# Antibody Fv designs against a trafficking protein particle complex subunit

The target was a trafficking protein particle complex subunit from Apocrita.

Target sequence (residues cited without a prefix): MTIHNLYIFSKTGTLLYYAEWNRLNKSGITKEEEAKLMYGMLFSIKSFVSKISPLDPKEGFLYYKTSKYTLHYFETPSGLKFVLNTDNASQNARELLQQLYREVYLEYVVKNPLCQLNEPIQSELFKMKVDELFKKSPLFLSRSL

Starting Fv (heavy chain H: and light chain L:, each numbered sequentially): VH: QVQLQESGPGLVKPSETLSLTCTVSGFISSYDFWHWVRQAPGKGLEWLGVISYSGITLYNTPFTSRLTISVDTSKNQFSLKLSSVTAADTAVYYCARSSPDEDPHWGQGTLVTVSS VL: EIVLTQSPDFQSVTPKEKVTITCRASQSVNKNLHWYQQKPDQSPKLLIKHASTLASGIPSRFSGSGSGTDFTLTINSLEAEDAATYYCQQGGSTLLTFGQGTKLEIK

This is the structural model for those sequences.
Amino acid sequence: MTIHNLYIFSKTGTLLYYAEWNRLNKSGITKEEEAKLMYGMLFSIKSFVSKISPLDPKEGFLYYKTSKYTLHYFETPSGLKFVLNTDNASQNARELLQQLYREVYLEYVVKNPLCQLNEPIQSELFKMKVDELFKKSPLFLSRSL
Amino acid sequence: QVQLQESGPGLVKPSETLSLTCTVSGFISSYDFWHWVRQAPGKGLEWLGVISYSGITLYNTPFTSRLTISVDTSKNQFSLKLSSVTAADTAVYYCARSSPDEDPHWGQGTLVTVSS
Amino acid sequence: EIVLTQSPDFQSVTPKEKVTITCRASQSVNKNLHWYQQKPDQSPKLLIKHASTLASGIPSRFSGSGSGTDFTLTINSLEAEDAATYYCQQGGSTLLTFGQGTKLEIK
Repeated sequence: MTIHNLYIFSKTGTLLYYAEWNRLNKSGITKEEEAKLMYGMLFSIKSFVSKISPLDPKEGFLYYKTSKYTLHYFETPSGLKFVLNTDNASQNARELLQQLYREVYLEYVVKNPLCQLNEPIQSELFKMKVDELFKKSPLFLSRSL
Repeated sequence: QVQLQESGPGLVKPSETLSLTCTVSGFISSYDFWHWVRQAPGKGLEWLGVISYSGITLYNTPFTSRLTISVDTSKNQFSLKLSSVTAADTAVYYCARSSPDEDPHWGQGTLVTVSS
Repeated sequence: EIVLTQSPDFQSVTPKEKVTITCRASQSVNKNLHWYQQKPDQSPKLLIKHASTLASGIPSRFSGSGSGTDFTLTINSLEAEDAATYYCQQGGSTLLTFGQGTKLEIK
């Protein structure tokens, strides 16, 4: 399995959306607790990178790798945060996150008058469109050729 | 019925670029994936990479610096370019289509020989 | 990279007998292990998907089993037409890999 899970956070750290396609391990904590830990880690990494970067601090954090997985990060100018965990062989995950923002989030959350911004996304249409986008990606391959 | 046909030069000189085209007849879906796989004479199968309908690629690690896969959906074609070839790149090259709802379709393969 | 090691590399078998071929992965691929048949001068043909599911049009004498790292392809009553090279392929990682192949011949 190649794509593991996706988090979407508001500017202030509210978990707006979570999806899971493959779980490497099972935690003994709630999803809300996991999201808080994930956001806290991202905040710390962003602060560290922005304070010691030899370049313009707005060029920020992109990803980190462990021996088992890679965390990919994409943040919009408005502070919306996308986190995607994948296996270490994945390529072009940032492009997939940018497509998710432009083709799914903007179209089915921002342009949807029934959706409240900065609140958890409960739209089944949004969920379906996220799944469609990811299943069309070669990062989602988990099949015979 | 989906059919795939590889085409391109059968002989390529060392250090040059190997270039192949796969032409697809039949229906093409936005859920399709287009693979290149090769097989050196007497050897096993080696996956080279894949391209999605929207043009997103993945390349096998040894080929990331030399391989380009592209797609032209208006012509129902996808292409492989492998730069700086050596005799080790001599192989039968297959294109293949996969999708979520069907077993994969393979082309017949084309032999490319790298020789002076 | 996930390395797939097949065993044996080569086997000569009497018709009507049972044949087993194994595939061992260097890391767990769960059920994402597939089997292909390739006859001389032909493209590979999918036999088994997801460890144990027969592909469309494949005779029931073919079967697959396993999960994690150890997998087996079985041919219950070998036919002459089954002389071919067999490959396992994993899809548990973003980068796909094949085993080195097992060549079957008919005695």

All structures and changes in binding described here were computed, not measured.

## CDR-L3 and CDR-H1

The first design, L:T94Y, replaced a threonine that lay against Thr2, Ala89 and Ser90 and hydrogen-bonded to Asp87 and Ser90. Predicted affinity decreased relative to the starting Fv, which remained the baseline. The variant could not be placed reliably, but the aromatic ring may have been too bulky for the site.

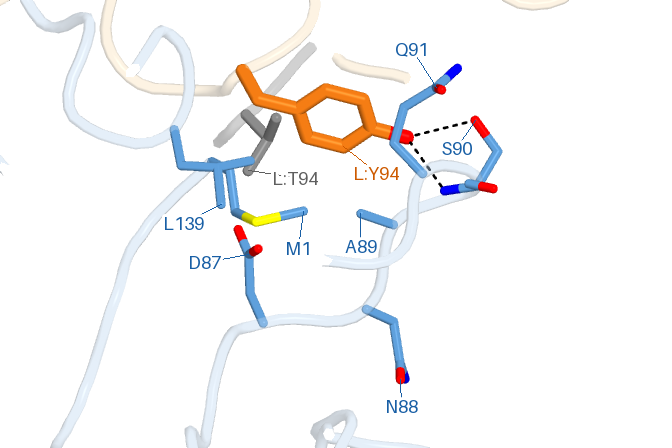
L:T94Y near Asp87, Ala89 and Ser90, with the old side chain gray, the new one orange and target residues blue. Dashes in these pictures mark polar contacts in a single prediction; the text goes by what most predictions agree on, which may be fewer bonds.

H:S30D changed a CDR-H1 serine that hydrogen-bonded to Lys136. In the model, it left the binder about as sticky as before, and it was not kept. H:Asp30 rested against Lys136 and formed a salt bridge, whose benefit was perhaps offset by the cost of desolvating the charges.

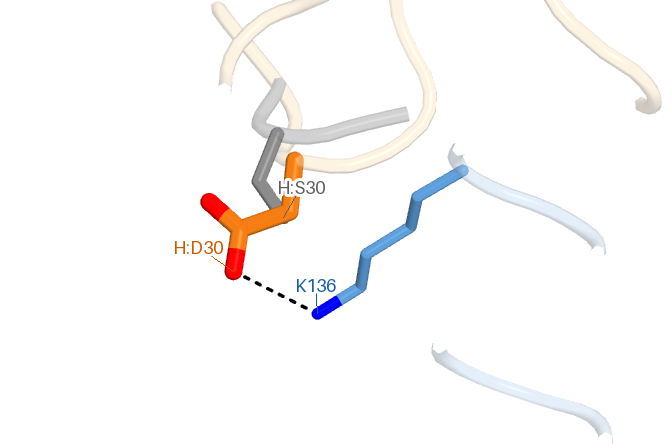
H:S30D beside the target's Lys136.

H:S54D+L:G91E altered two marginal contacts: H:Ser54 grazed Gln99, and L:Gly91 grazed Met1, Leu141, Ser142 and Arg143. The variant's predicted affinity sank far below the baseline. No dependable pose emerged. Glutamate may not have fitted where glycine sat, although the effects of the two substitutions could not be separated.

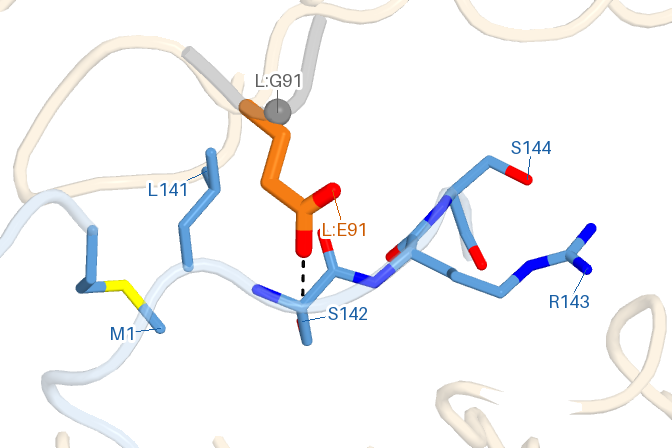
L:G91E with Met1 and the stretch from Leu141 to Ser144.

## The surface around Pro138

H:F33Y added a hydroxyl to a CDR-H1 ring that contacted Lys136, Ser137, Pro138, Leu141 and Arg143. All told, the variant was predicted to bind much more weakly. Its placement was uncertain; plausibly the hydroxyl found neither room nor a partner in such close surroundings.

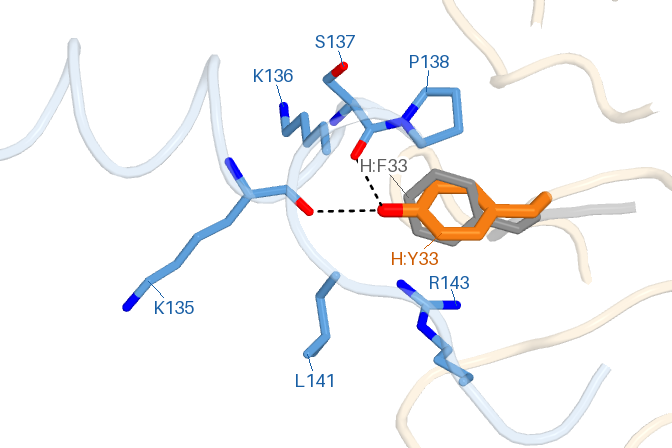
H:F33Y among Lys136, Ser137, Pro138, Leu141 and Arg143.

H:S52M lengthened a small CDR-H2 side chain that sat against Pro138. With methionine in place, the modelled binder held the target far more loosely. There was no trustworthy structure to inspect, but crowding against the rigid proline seemed a reasonable explanation.

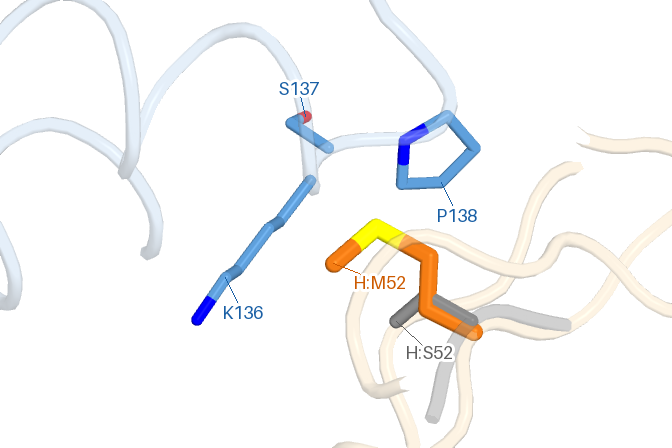
H:S52M laid onto the baseline pose, beside Lys136, Ser137 and Pro138.

H:L58A+L:T94I shortened a CDR-H2 leucine touching Gln91, Pro138 and Leu139, and replaced the threonine bonded to Asp87 and Ser90. Computed affinity fell sharply following this pair. The new contacts could not be established, and this design alone did not distinguish lost leucine packing from the light-chain change.

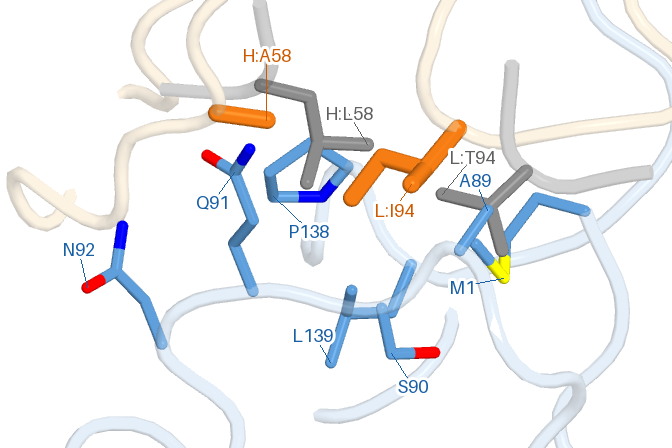
H:L58A+L:T94I with Ala89, Ser90, Gln91, Pro138 and Leu139.

H:S52R+H:S54D put opposite charges in place of the serine against Pro138 and the serine skimming Gln99. The pair rendered the binder much less sticky in the prediction. No convincing pose was found. Arginine, like methionine, may have been too large at H:52, but H:Asp54 had also appeared in an earlier losing pair.

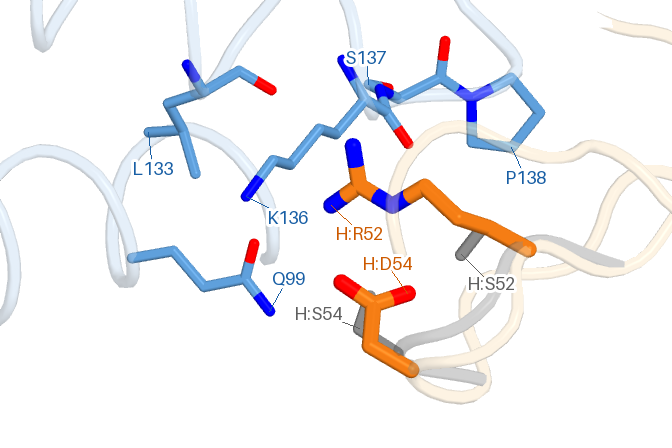
H:S52R+H:S54D laid onto the baseline pose, near Gln99, Leu133 and Pro138.

## CDR-L3 and the interface rim

H:P100E+L:S93H changed a CDR-H3 proline that brushed Arg143 and a serine that brushed Thr2, Asp87 and Ala89. Expected affinity stayed roughly level with the baseline, and neither substitution was retained. H:Glu100 only skimmed Lys135 and Arg143, as L:His93 did Thr2, so both were probably too peripheral to add much. Elsewhere, H:Ser52 lost its contact with Pro138, and H:Ser98 its hydrogen bond to the Leu145 backbone.

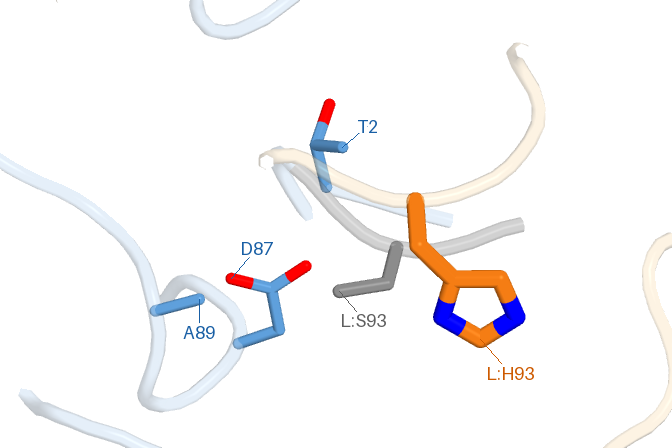
L:S93H near Thr2, Asp87 and Ala89.

L:T94I was then made alone, removing the hydroxyl from the residue that bonded to Asp87 and Ser90. Overall, this variant was predicted to bind more strongly, and it became the baseline. L:Ile94 gave up those hydrogen bonds, kept the packing against Thr2, Ala89 and Ser90, and reached Leu139. Hydrogen bonds appeared from H:Tyr31 to Glu132 and from H:Ser54 to Gln99, while H:Ile56 met Glu95 and H:Ser52 left Pro138.

Isoleucine shares threonine's β-branched shape, and its extra nonpolar surface probably suited Ala89 and Leu139. The result also implicated H:L58A in the earlier pair's large loss.

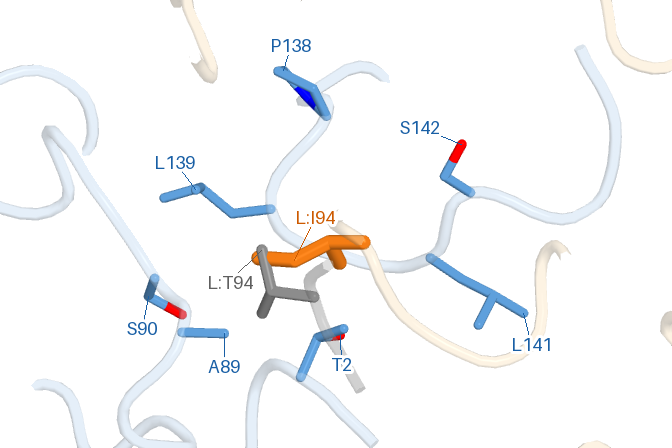
L:T94I among Thr2, Ala89, Ser90 and Leu139.

H:S54R replaced a serine that now bonded to Gln99 through both backbone and side chain. Once arginine was introduced, modelled binding was looser than the new baseline's. H:Arg54 kept the backbone bond, formed a salt bridge with Glu103 and leaned on Leu133, and H:Ser52 regained Pro138. However, the side-chain bond to Gln99 was gone and the new positive charge lay near Lys136, which together probably outweighed the gains.

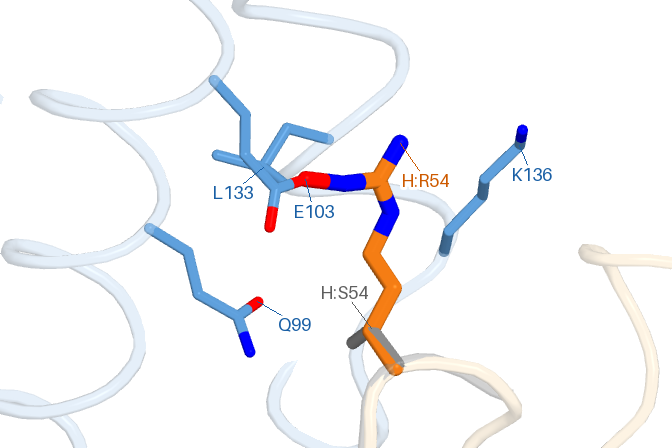
H:S54R with Gln99, Glu103, Leu133 and Lys136.

L:N32S+L:I94L changed a CDR-L1 asparagine with no persistent target contact, along with the isoleucine against Thr2, Ala89, Ser90 and Leu139. Predicted affinity decreased from the baseline. L:Ser32 was likewise disengaged, while L:Leu94 traded Thr2 for Met1 and Asp87. Moving the branch point outward may have spoiled the fit, though an indirect effect of L:Ser32 could not be excluded.

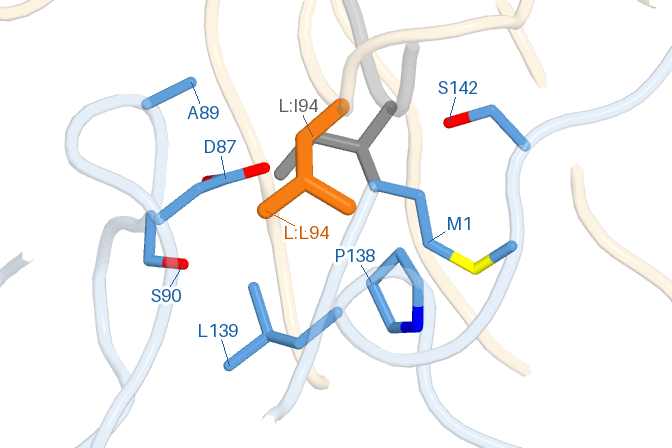
L:I94L with Met1, Asp87, Ala89, Ser90 and Leu139.

L:S93L replaced a serine that made only glancing contact with Ser142 in this baseline. It made the binder far less sticky in the model. No reliable pose resulted, and the serine's sparse contacts did not explain so large a loss, particularly as histidine had been tolerated here in an earlier pair.

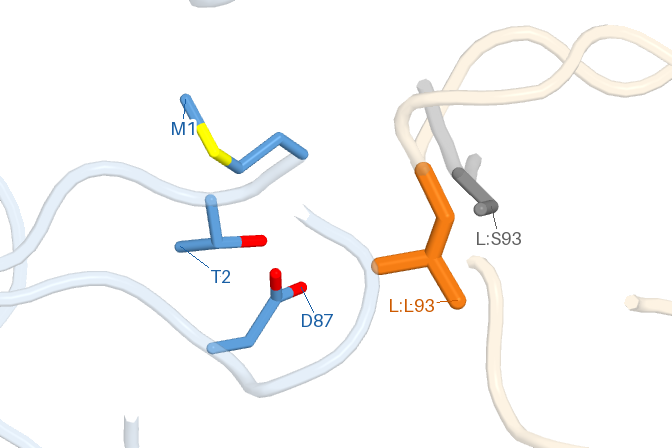
L:S93L near Met1, Thr2 and Asp87.

## Around Lys136 and the C-terminal tail

H:F33N+H:S99T exchanged the ring lying over Lys136, Ser137 and Pro138, together with a CDR-H3 serine that had no lasting contact. The variant's predicted affinity rose above the baseline, and both substitutions were carried forward. H:Asn33 hydrogen-bonded to the Lys136 backbone and packed against Arg143, which H:Thr99 just reached. The H:Tyr31 backbone gained a bond to Arg143, H:Ser30 settled against Lys136, and H:Ser52 returned to Pro138. In exchange, H:Tyr31 lost its bond to Glu132 and L:His34 its contact with Arg143.

A compact amide may have matched the target's exposed backbone better than either aromatic ring, but neither substitution was tested alone.

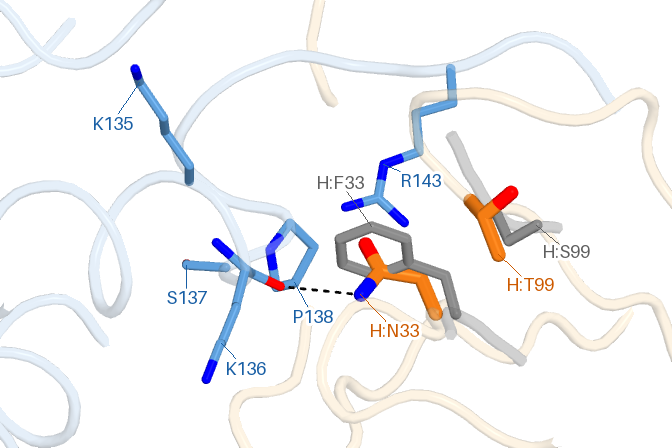
H:F33N+H:S99T with Lys136, Ser137, Pro138 and Arg143.

H:I56K+H:S98D replaced an isoleucine nestled among Glu95, Leu96, Gln99, Pro138 and Leu139, and a serine that touched Arg143 and bonded to it through its own backbone. Taken together, the pair was predicted to bind far more weakly. The variant's position was unresolved. Although each new charge had a possible partner nearby, burying either could have been costly, especially lysine among the leucines.

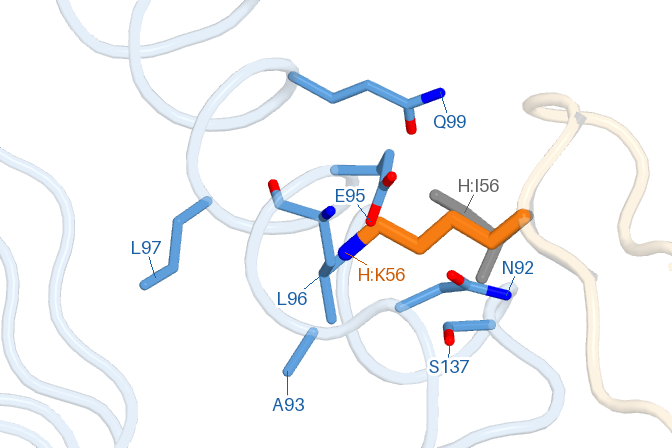
H:I56K laid onto the baseline pose, near Glu95, Leu96 and Gln99.

H:Y31Q+L:L96E changed the tyrosine that lay against Lys136 and bonded to Arg143, and a CDR-L3 leucine that touched Leu145. With both in place, computed binding was much looser, and the baseline stood. H:Gln31 added a side-chain bond to Arg143, while L:Glu96 met Ser144 and bonded to the Leu145 backbone. H:Ser98 and L:Gln89 picked up contacts with Leu145, but H:Ser30 lost Lys136 and H:Ile56 lost Leu139. The new hydrogen bonds probably could not repay the weakened hold on Lys136, the charge placed beside Leu145, or both.

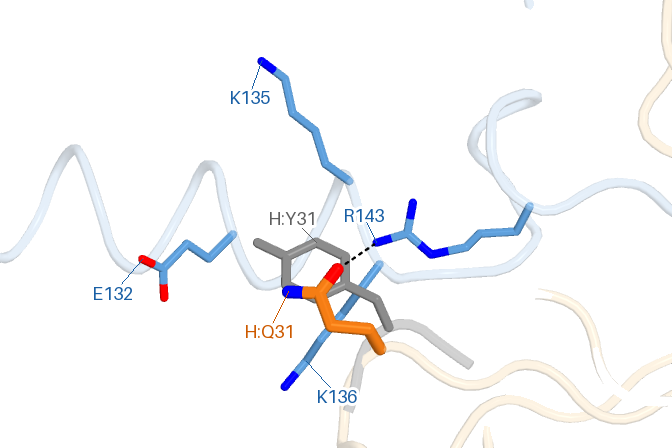
H:Y31Q with Glu132, Lys135, Lys136 and Arg143.

## The interface as a whole

The best design was H:F33N+H:S99T+L:T94I. It was predicted to bind far better than the starting Fv, with moderate confidence in its modelled interface.

Its sequence: VH: QVQLQESGPGLVKPSETLSLTCTVSGFISSYDNWHWVRQAPGKGLEWLGVISYSGITLYNTPFTSRLTISVDTSKNQFSLKLSSVTAADTAVYYCARSTPDEDPHWGQGTLVTVSS VL: EIVLTQSPDFQSVTPKEKVTITCRASQSVNKNLHWYQQKPDQSPKLLIKHASTLASGIPSRFSGSGSGTDFTLTINSLEAEDAATYYCQQGGSILLTFGQGTKLEIK

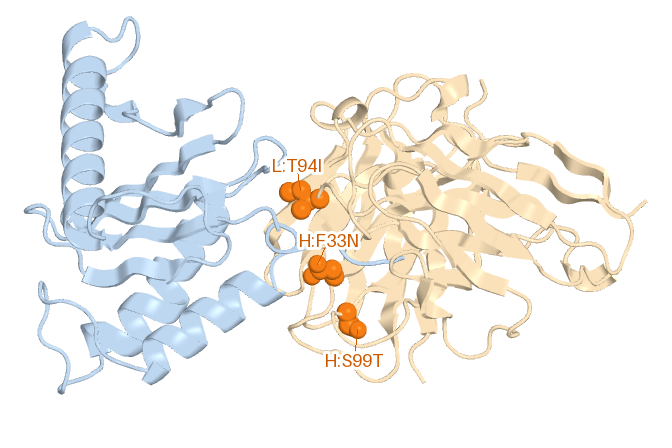
The final complex, with the target pale blue, the binder pale orange and the side chains changed by H:F33N+H:S99T+L:T94I as orange spheres.

The predictions favored nonpolar packing around Pro138 and Leu139, supplied by H:Ile56, H:Leu58 and a β-branched isoleucine at L:94. Small polar residues suited the neighboring sites: serine at H:52 against Pro138, serine at H:54 for Gln99, and asparagine at H:33, accompanied by H:Thr99, for the Lys136 backbone. H:Ser30 and H:Tyr31 also held Lys136, while the backbones of H:Tyr31 and H:Ser98 bonded to Arg143. The terminal Leu145 sat in a largely aromatic and aliphatic pocket that included H:His35, H:Trp106, L:Tyr36 and L:Leu96, though most of that pocket went untested.

The predictions disfavored tyrosine at H:33 or L:94, long side chains at H:52, arginine at H:54, alanine at H:58 and leucine at L:93. Charges at H:56, H:98, L:91 and L:96 also looked risky, but were tried only in pairs. In general, they favored a close fit over extra salt bridges, which did not improve predicted binding in either design that formed one.